Biochemist: What is the target, and where does the binder sit?

Structural biologist: It is a DUF2969 domain-containing protein. The binder, a nanobody, is modelled against a site formed by strands and neighbouring helices and loops.

Biochemist: The target sequence is: MSKKLENIDIEVNELKGKNLPTWEVIIPNKKSIGLIEKVEGRYRATTSKTSNVLFANSLESSINDLLSYFTLHEK

The starting nanobody is: QVQLVESGGGLVQAGGSLRLSCAASGFTVRSHNMAWFRRAPGKEREFVAAISRTIRIKYYTDSVKGRFTISRDHAKNTVSLQMNSLRPEDTAVYYCAREKKGLSIIEEEDYGYWGQGTRVTVSA

The predicted pose of the binder on its target:
């Protein structure tokens, strides 16, 4: 799982028109694995399939949390 | 001594394409988060695109997604920005930047090394 993610391209796109700064995390085949929102200096990730919430202190950490969640829980 | 030199700017018609290049010296581009920012006339500098050092993660602001592609070339020690389907609102000076210490990838304050910029003008 983790070796496969090391070799794939991951696209993180800012989404306009949201109440909070928001990004969408996409893996190959245009598959969204979650959204990340900046909330009062923290980053709140919401997984696409299960709507689980993960908090992190940086955007990069939040992306890594989504990727780890996806490899463990979603296929 | 860290240096970043942008090139490839110019005048292009709307719908056209340009490829910007950032030549780095004093460090290896694949070892650091690298980004492009831009400053339009009368505006603050804004994030455009970035590429992470550790995983092939590419970040884009909403207005350029699907049109711009960031990449790096290890052999040339360069970072590039391929800009397709250009619009007049893409007119700006484009800056290449290197992160200070991997804290964030999209925030201007986390970038400590900057080029002098290359001007892109997109005519209607």
């Amino acid at each position: 799982m983790s070796k496969k993610l090391e070799n794939i391209d991951i696209e993180v796109n800012e989404l306009k028109g949201k109440n909070l700064p928001t990004w969408e995390v996409i893996i190959p085949n245009k598959k969204s694995i979650g959204l990340i929102e900046k909330v009062e200096g923290r980053y709140r990730a919401t997984t696409s399939k299960t709507s689980n919430v993960l908090f992190a202190n940086s955007l990069e950490s939040s992306i890594n949390d989504l990727l780890s969640y996806f490899t463990l829980h979603e296929k | 001594q860290v240096q970043l030199v942008e090139s490839g700017g110019g005048l292009v018609q709307a719908g056209g394409s340009l490829r910007l290049s950032c030549a780095a010296s004093g460090f290896t581009v694949r070892s650091h988060n690298m980004a492009w920012f831009r400053r339009a006339p009368g505006k603050e500098r804004e994030f455009v695109a970035a590429i992470s050092r550790t995983i092939r993660i590419k970040y884009y602001t909403d207005s350029v997604k699907g049109r711009f592609t960031i990449s790096r070339d290890h052999a040339k020690n360069t970072v590039s920005l391929q800009m397709n389907s250009l619009r007049p609102e893409d007119t700006a000076v484009y800056y290449c930047a290197r992160e200070k210490k991997g804290l964030s990838i999209i925030e201007e304050e986390d970038y400590g090394y900057w080029g002098q910029g290359t001007r892109v003008t997109v005519s209607a």

How do they meet?

Structural biologist: Numbering each chain sequentially, without an antibody scheme, the binder's Arg56, Lys58 and Tyr60, in and just after CDR2, pair backbones with target Ile10, Val12 and Glu14. Every structure and outcome here is predicted, not measured.

Biochemist: With that as the parent sequence, would it bind better or worse with asparagine in place of Ser104 and valine in place of Ile105?

Structural biologist: Better, by prediction, and both swaps carry forward. Neither original CDR3 residue has a steady target contact. Asn104 now grazes target Tyr43, Val105 still has no partner, and binder Ile57 gains packing against target Ile63. Neither swap can take the credit alone.

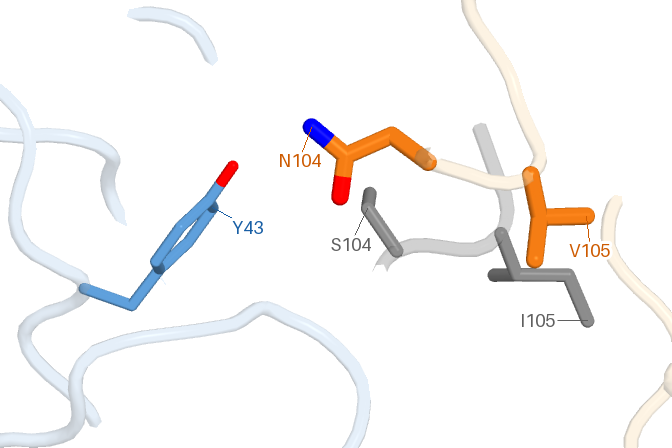
Asparagine and valine in place of Ser104 and Ile105 near target Tyr43, with old side chains gray, new ones orange and target residues blue. These views use one predicted model apiece and draw its polar contacts as dashes; the discussion ignores those that don't recur across predictions.

Biochemist: With tyrosine in place of Arg56, would the binder hold on more firmly?

Structural biologist: No, less firmly, the prediction says. In the parent sequence, this CDR2 arginine rests against target Asn7 and bonds backbone to backbone with Ile10. The variant has no reliable pose, so I can't say what tyrosine touches.

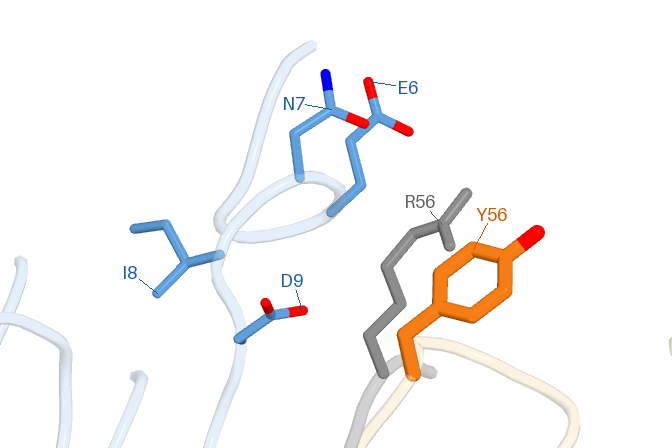
Tyrosine in place of Arg56, with target Glu6, Asn7, Ile8 and Asp9.

Biochemist: Claim: glycine in place of Arg56 makes a better binder. Agree or disagree?

Structural biologist: Disagree; it is predicted to bind far worse, and cannot be placed with confidence. Glycine could still make the backbone bond, so lost side-chain packing or added flexibility may be responsible.

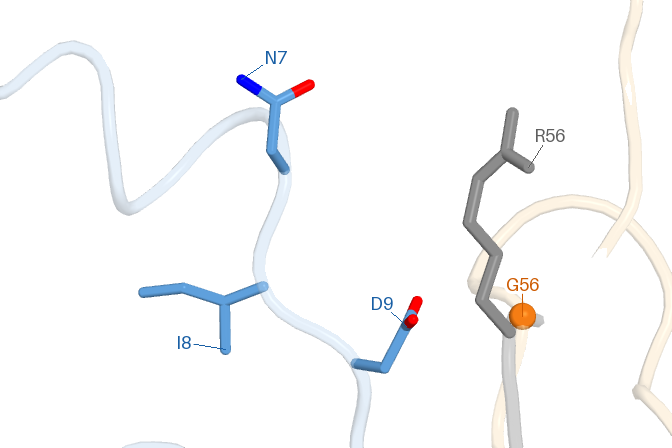
Glycine in place of Arg56, with target Asn7, Ile8 and Asp9.

Biochemist: Better or worse with glycine in place of Ile55?

Structural biologist: Better in the model, and this becomes the parent sequence. The CDR2 isoleucine only brushes target Ile10 and Asn64, and glycine makes no lasting contact. The contacts don't explain the gain, though glycine may let the loop turn more easily.

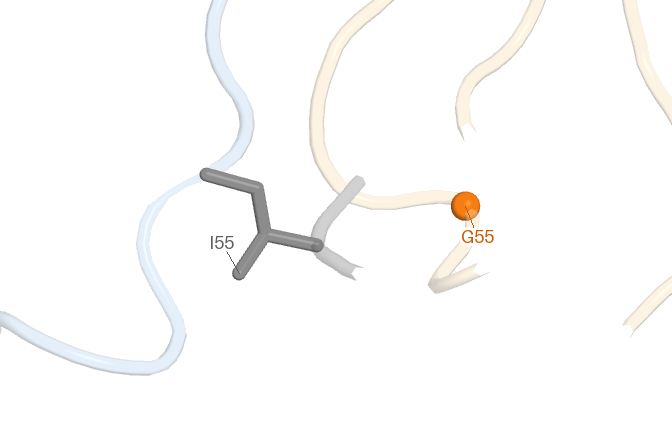
Glycine in place of Ile55, with the old binder laid onto the new pose.

Biochemist: Would threonine in place of Ile106 give a firmer hold?

Structural biologist: Yes, a far firmer predicted hold, so the swap is kept. In CDR3, isoleucine lies against target Trp23; threonine retains that packing and adds a hydrogen bond to it. Binder Arg56 also gains a bond to target Leu5's backbone, binder Leu103 pairs backbones with target Leu59, and binder Asn104 settles against target Tyr43, while binder Ile57 leaves target Ile63. A smaller, polar side chain seems to seat the whole loop better.

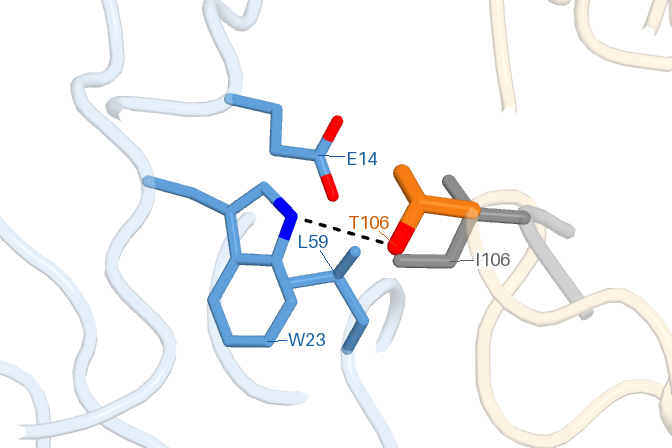
Threonine in place of Ile106, with target Glu14, Trp23 and Leu59.

Biochemist: Claim: aspartate in place of Glu107 beats this new parent sequence. Agreed?

Structural biologist: I disagree; it should be about equal, and isn't kept. The CDR3 glutamate forms a salt bridge with target Lys38, which the shorter aspartate loses at no apparent cost.

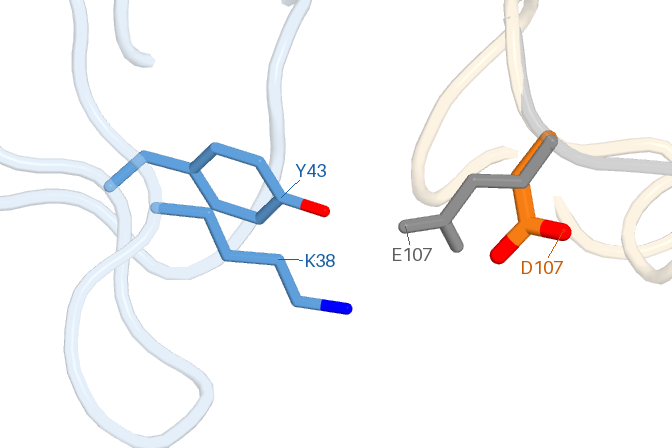
Aspartate in place of Glu107, with target Lys38 and Tyr43.

Biochemist: Would binding be better or worse with valine in place of Ile57 and phenylalanine in place of Tyr59?

Structural biologist: Worse, as computed. Both CDR2 positions keep their target partners: Ile10 for the first, and Val12, Leu59 and Ile63 for the second. Elsewhere, target Glu60 gains a hydrogen bond from binder Asn33 but sits near the like charge of binder Glu99, and binder Asp62 loses its bond to target Lys16's backbone. Those shifts may explain the decline, but I can't separate the swaps.

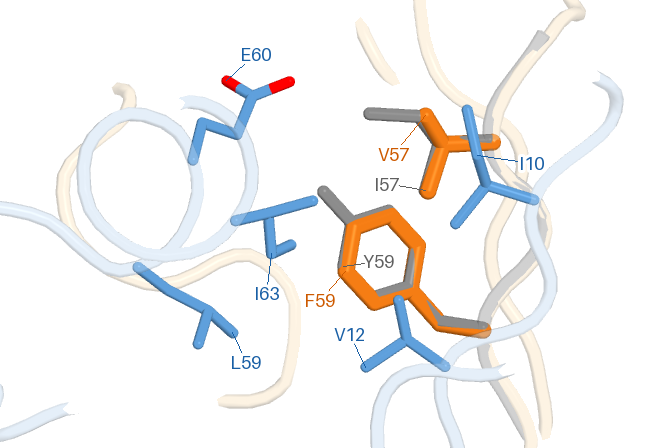
Valine and phenylalanine in place of Ile57 and Tyr59, with target Ile10, Val12, Leu59, Glu60 and Ile63.

Biochemist: With isoleucine in place of Leu103 and asparagine in place of Thr106, would it grip more firmly?

Structural biologist: No, the expected grip is far weaker. Position 103 loses its backbone bond to target Leu59, and Asn106 touches target Trp23 without the hydrogen bond. Binder Asn104 also stops packing against target Tyr43 and Leu59. CDR3 appears unseated, by either swap or both.

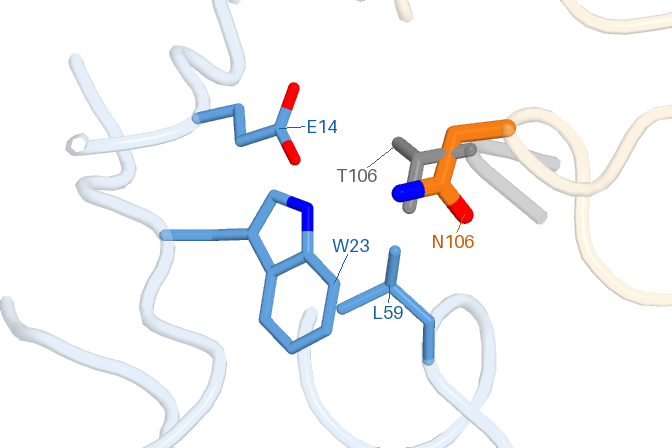
Asparagine in place of Thr106, with target Glu14, Trp23 and Leu59.

Biochemist: Suppose I claim that valine in place of Glu107 improves binding.

Structural biologist: I'd disagree; predicted binding is about equal, and the parent sequence stands. Valine gives up the salt bridge to target Lys38 and finds no other partner. As with aspartate, that suggests the bridge contributes little, as is common for charge pairs exposed to water.

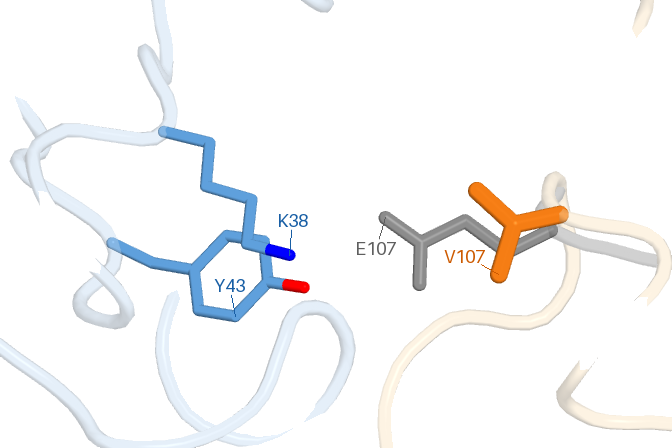
Valine in place of Glu107, with target Lys38 and Tyr43.

Biochemist: On the current parent sequence, is tyrosine in place of Arg56 better or worse?

Structural biologist: Neither; it should be similar, and arginine stays. Here arginine bonds to the backbone of target Leu5 and Glu6 and leans on Glu6. Tyrosine instead packs and hydrogen-bonds with target Asn7, keeping the backbone bond to Ile10. The same swap does harm before Gly55 and Thr106 are present, so perhaps a better-seated binder is more forgiving.

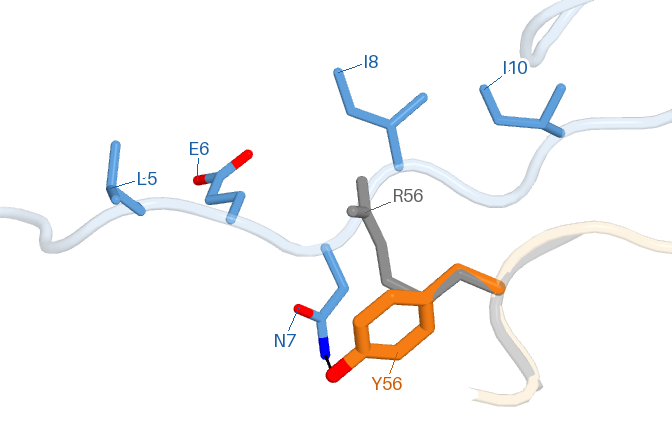
Tyrosine in place of Arg56, with target Leu5, Glu6, Asn7, Ile8 and Ile10.

Biochemist: Would leucine in place of Ile57, with histidine in place of Tyr59, tighten the hold?

Structural biologist: No, it is predicted to be far looser, with no trustworthy pose. The original pair covers target Ile10, Val12, Leu59 and Ile63, a hydrophobic patch. Leucine branches differently, and histidine is smaller and more polar than tyrosine, so either might fit that surface poorly.

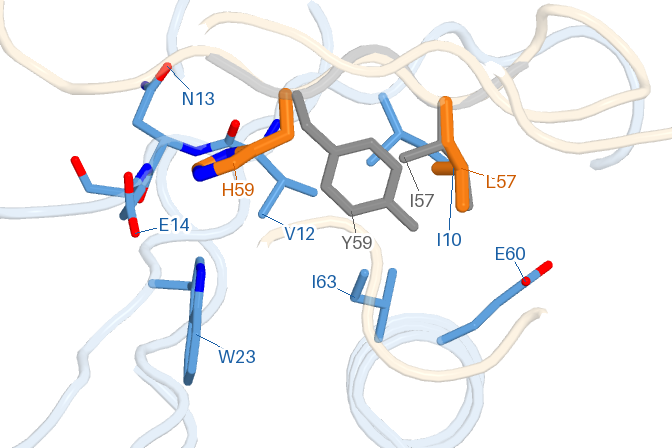
Leucine and histidine in place of Ile57 and Tyr59, laid onto the earlier design's pose, with target residues including Ile10, Val12 and Ile63.

Biochemist: Claim: glutamine in place of Asn104 gives a better binder. Agree or disagree?

Structural biologist: Disagree; modelled binding is far worse. Asparagine nestles among target Trp23, Tyr43 and Leu59 and hydrogen-bonds to Tyr43. Glutamine bonds to target Lys38 instead, and binder Glu107 loses its salt bridge. The amide is the same, so the extra length probably spoils the fit.

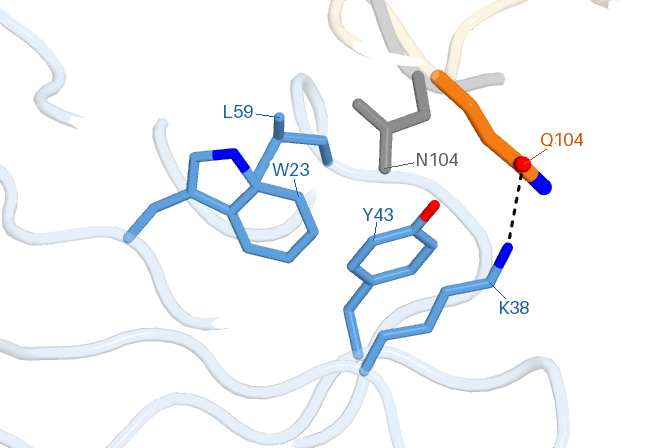
Glutamine in place of Asn104, with target Trp23, Lys38, Tyr43 and Leu59.

Biochemist: Is the binder better or worse off with arginine in place of Lys58?

Structural biologist: Neither, by prediction, so lysine remains. Both make the CDR2 backbone bonds to target Ile10 and Val12. Arginine adds a salt bridge to target Asp9, but with no evident benefit.

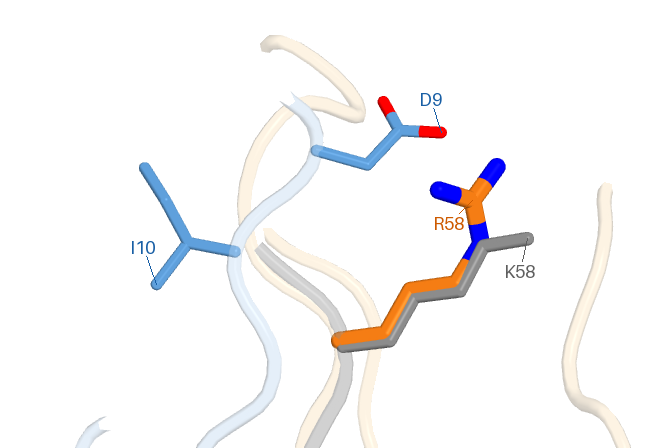
Arginine in place of Lys58, with target Asp9 and Ile10.

Biochemist: Would it hold more firmly with glycine in place of Leu103?

Structural biologist: No, about as firmly as before in the model, and the swap isn't carried forward. This CDR3 position bonds to target Leu59 through its backbone, and glycine does so too. The leucine side chain seems dispensable.

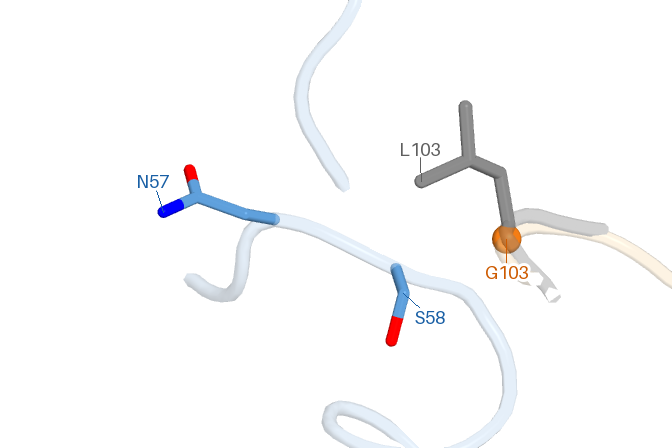
Glycine in place of Leu103, with target Asn57 and Ser58.

Biochemist: Claim: threonine in place of Lys58, together with glycine in place of Leu103, improves on the parent sequence.

Structural biologist: Disagree; this variant is expected to bind far worse. Its pose is too uncertain to tell whether the backbone bonds to target Ile10, Val12 and Leu59 survive. Since Gly103 alone is tolerated, suspicion falls on Thr58 or on the combination.

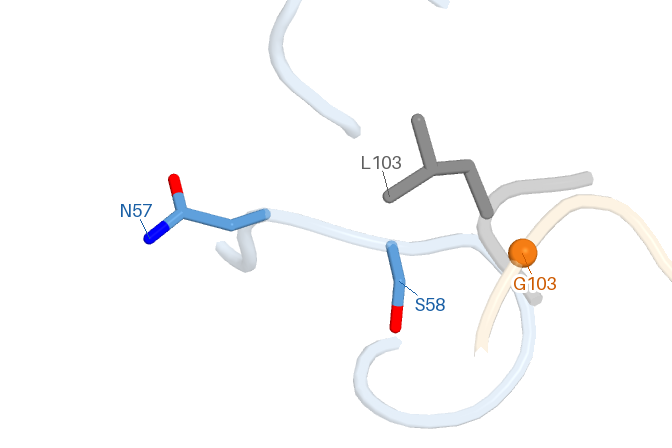
Glycine in place of Leu103 in the double variant, with target Asn57 and Ser58.

Biochemist: Better or worse with serine in place of Ile57?

Structural biologist: Far worse, according to the prediction. Isoleucine packs against target Ile10, which the small, polar serine hardly reaches. Binder Arg56, Thr61 and Asp62 also lose hydrogen bonds to target Leu5, Glu14 and Lys16, respectively. Hydrophobic bulk here may steady that whole stretch.

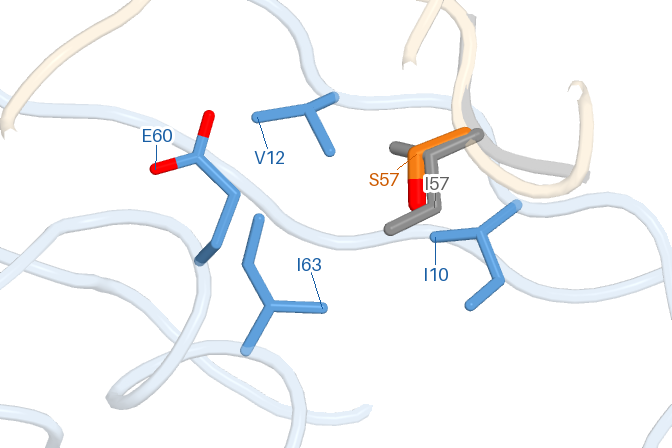
Serine in place of Ile57, with target Ile10, Val12, Glu60 and Ile63.

Biochemist: Given valine in place of Thr106, would the binder hold on more firmly?

Structural biologist: No, far less firmly, as computed. Valine contacts target Trp23 and Leu59 but loses the hydrogen bond, and binder Asn104 no longer packs against target Tyr43 and Leu59. Binder Ile57 regains target Ile63 without rescuing the variant. Valine is nearly threonine's shape, with a methyl for the hydroxyl, so this points to the hydroxyl as the important feature.

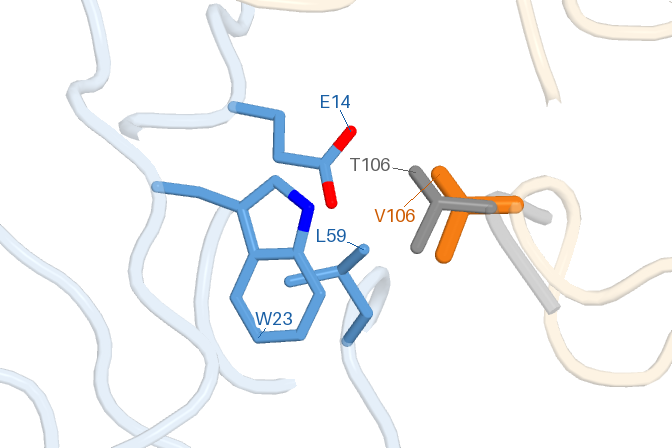
Valine in place of Thr106, with target Glu14, Trp23 and Leu59.

Biochemist: Claim: the variant with tryptophan in place of Asn104 binds better. Do you agree?

Structural biologist: No; it is predicted to be far worse. Tryptophan lies against target Lys38, Gly41 and Tyr43, giving up asparagine's packing with Trp23 and Leu59 and its bond to Tyr43. Binder Asp62 loses its bond to target Lys16, and binder Glu107 its salt bridge. The ring is probably too large for asparagine's niche.

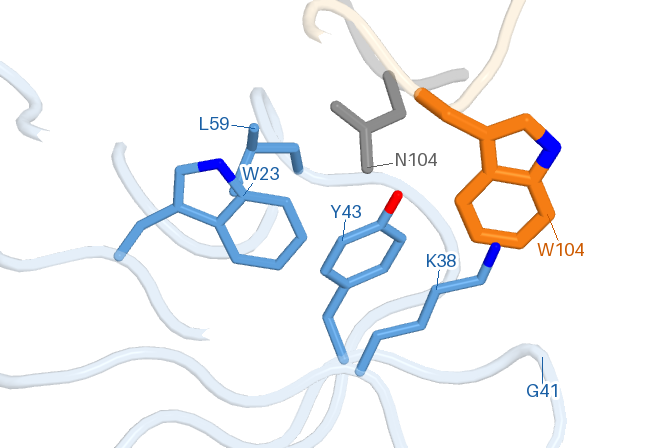
Tryptophan in place of Asn104, with target Trp23, Lys38, Gly41, Tyr43 and Leu59.

Biochemist: Would it bind better or worse with proline in place of Thr106?

Structural biologist: Far worse in the model. Proline only skims target Trp23, without threonine's hydrogen bond, and binder Leu103 loses its backbone bond to target Leu59. Besides lacking a hydroxyl, proline constrains the backbone, which may distort CDR3.

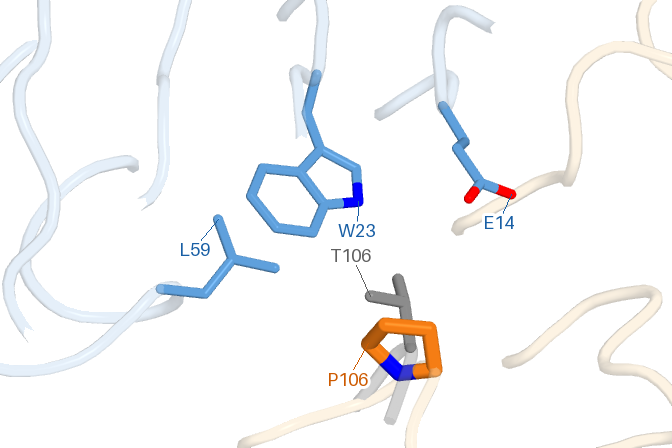
Proline in place of Thr106, with target Glu14, Trp23 and Leu59.

Biochemist: Which design comes out best overall?

Structural biologist: The one with glycine in place of Ile55, asparagine in place of Ser104, valine in place of Ile105 and threonine in place of Ile106. It is predicted to bind far better than the start, with a confidently modelled interface.

Its sequence is: QVQLVESGGGLVQAGGSLRLSCAASGFTVRSHNMAWFRRAPGKEREFVAAISRTGRIKYYTDSVKGRFTISRDHAKNTVSLQMNSLRPEDTAVYYCAREKKGLNVTEEEDYGYWGQGTRVTVSA

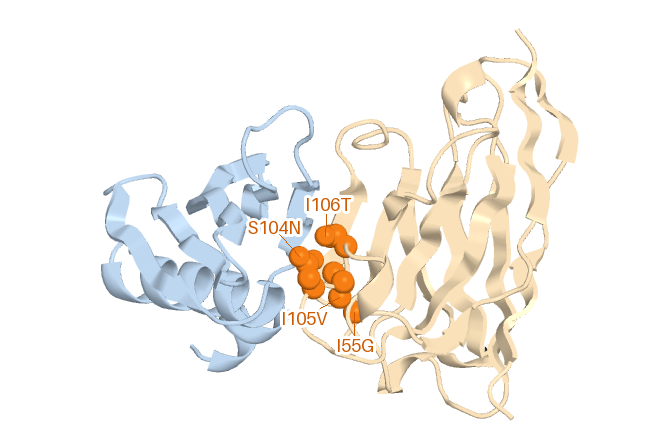
The whole final complex, with the target pale blue, the binder pale orange and side chains that differ from the start as orange spheres.

Biochemist: So what does this target want from a binder?

Structural biologist: The predictions favor two anchors. One is backbone pairing from CDR2 and the adjoining framework along target Ile10 to Glu14, with binder Ile57 and Tyr59 covering the hydrophobic patch beside it. Position 57 seems to need hydrophobic bulk, and even conservative swaps at 57 and 59 together lose ground. Lysine or arginine suits 58, and arginine is the safer choice at 56, where tyrosine depends on the background.

The other anchor is CDR3 against target Trp23, Tyr43 and Leu59. There the predictions favor compact side chains that both pack and hydrogen-bond: asparagine at binder position 104 and threonine at 106. Salt bridges from 58 or 107 appear to add little, as does the leucine side chain at 103. The predictions argue against glycine at 56, serine at 57, larger side chains at 104, and giving up the hydroxyl at 106.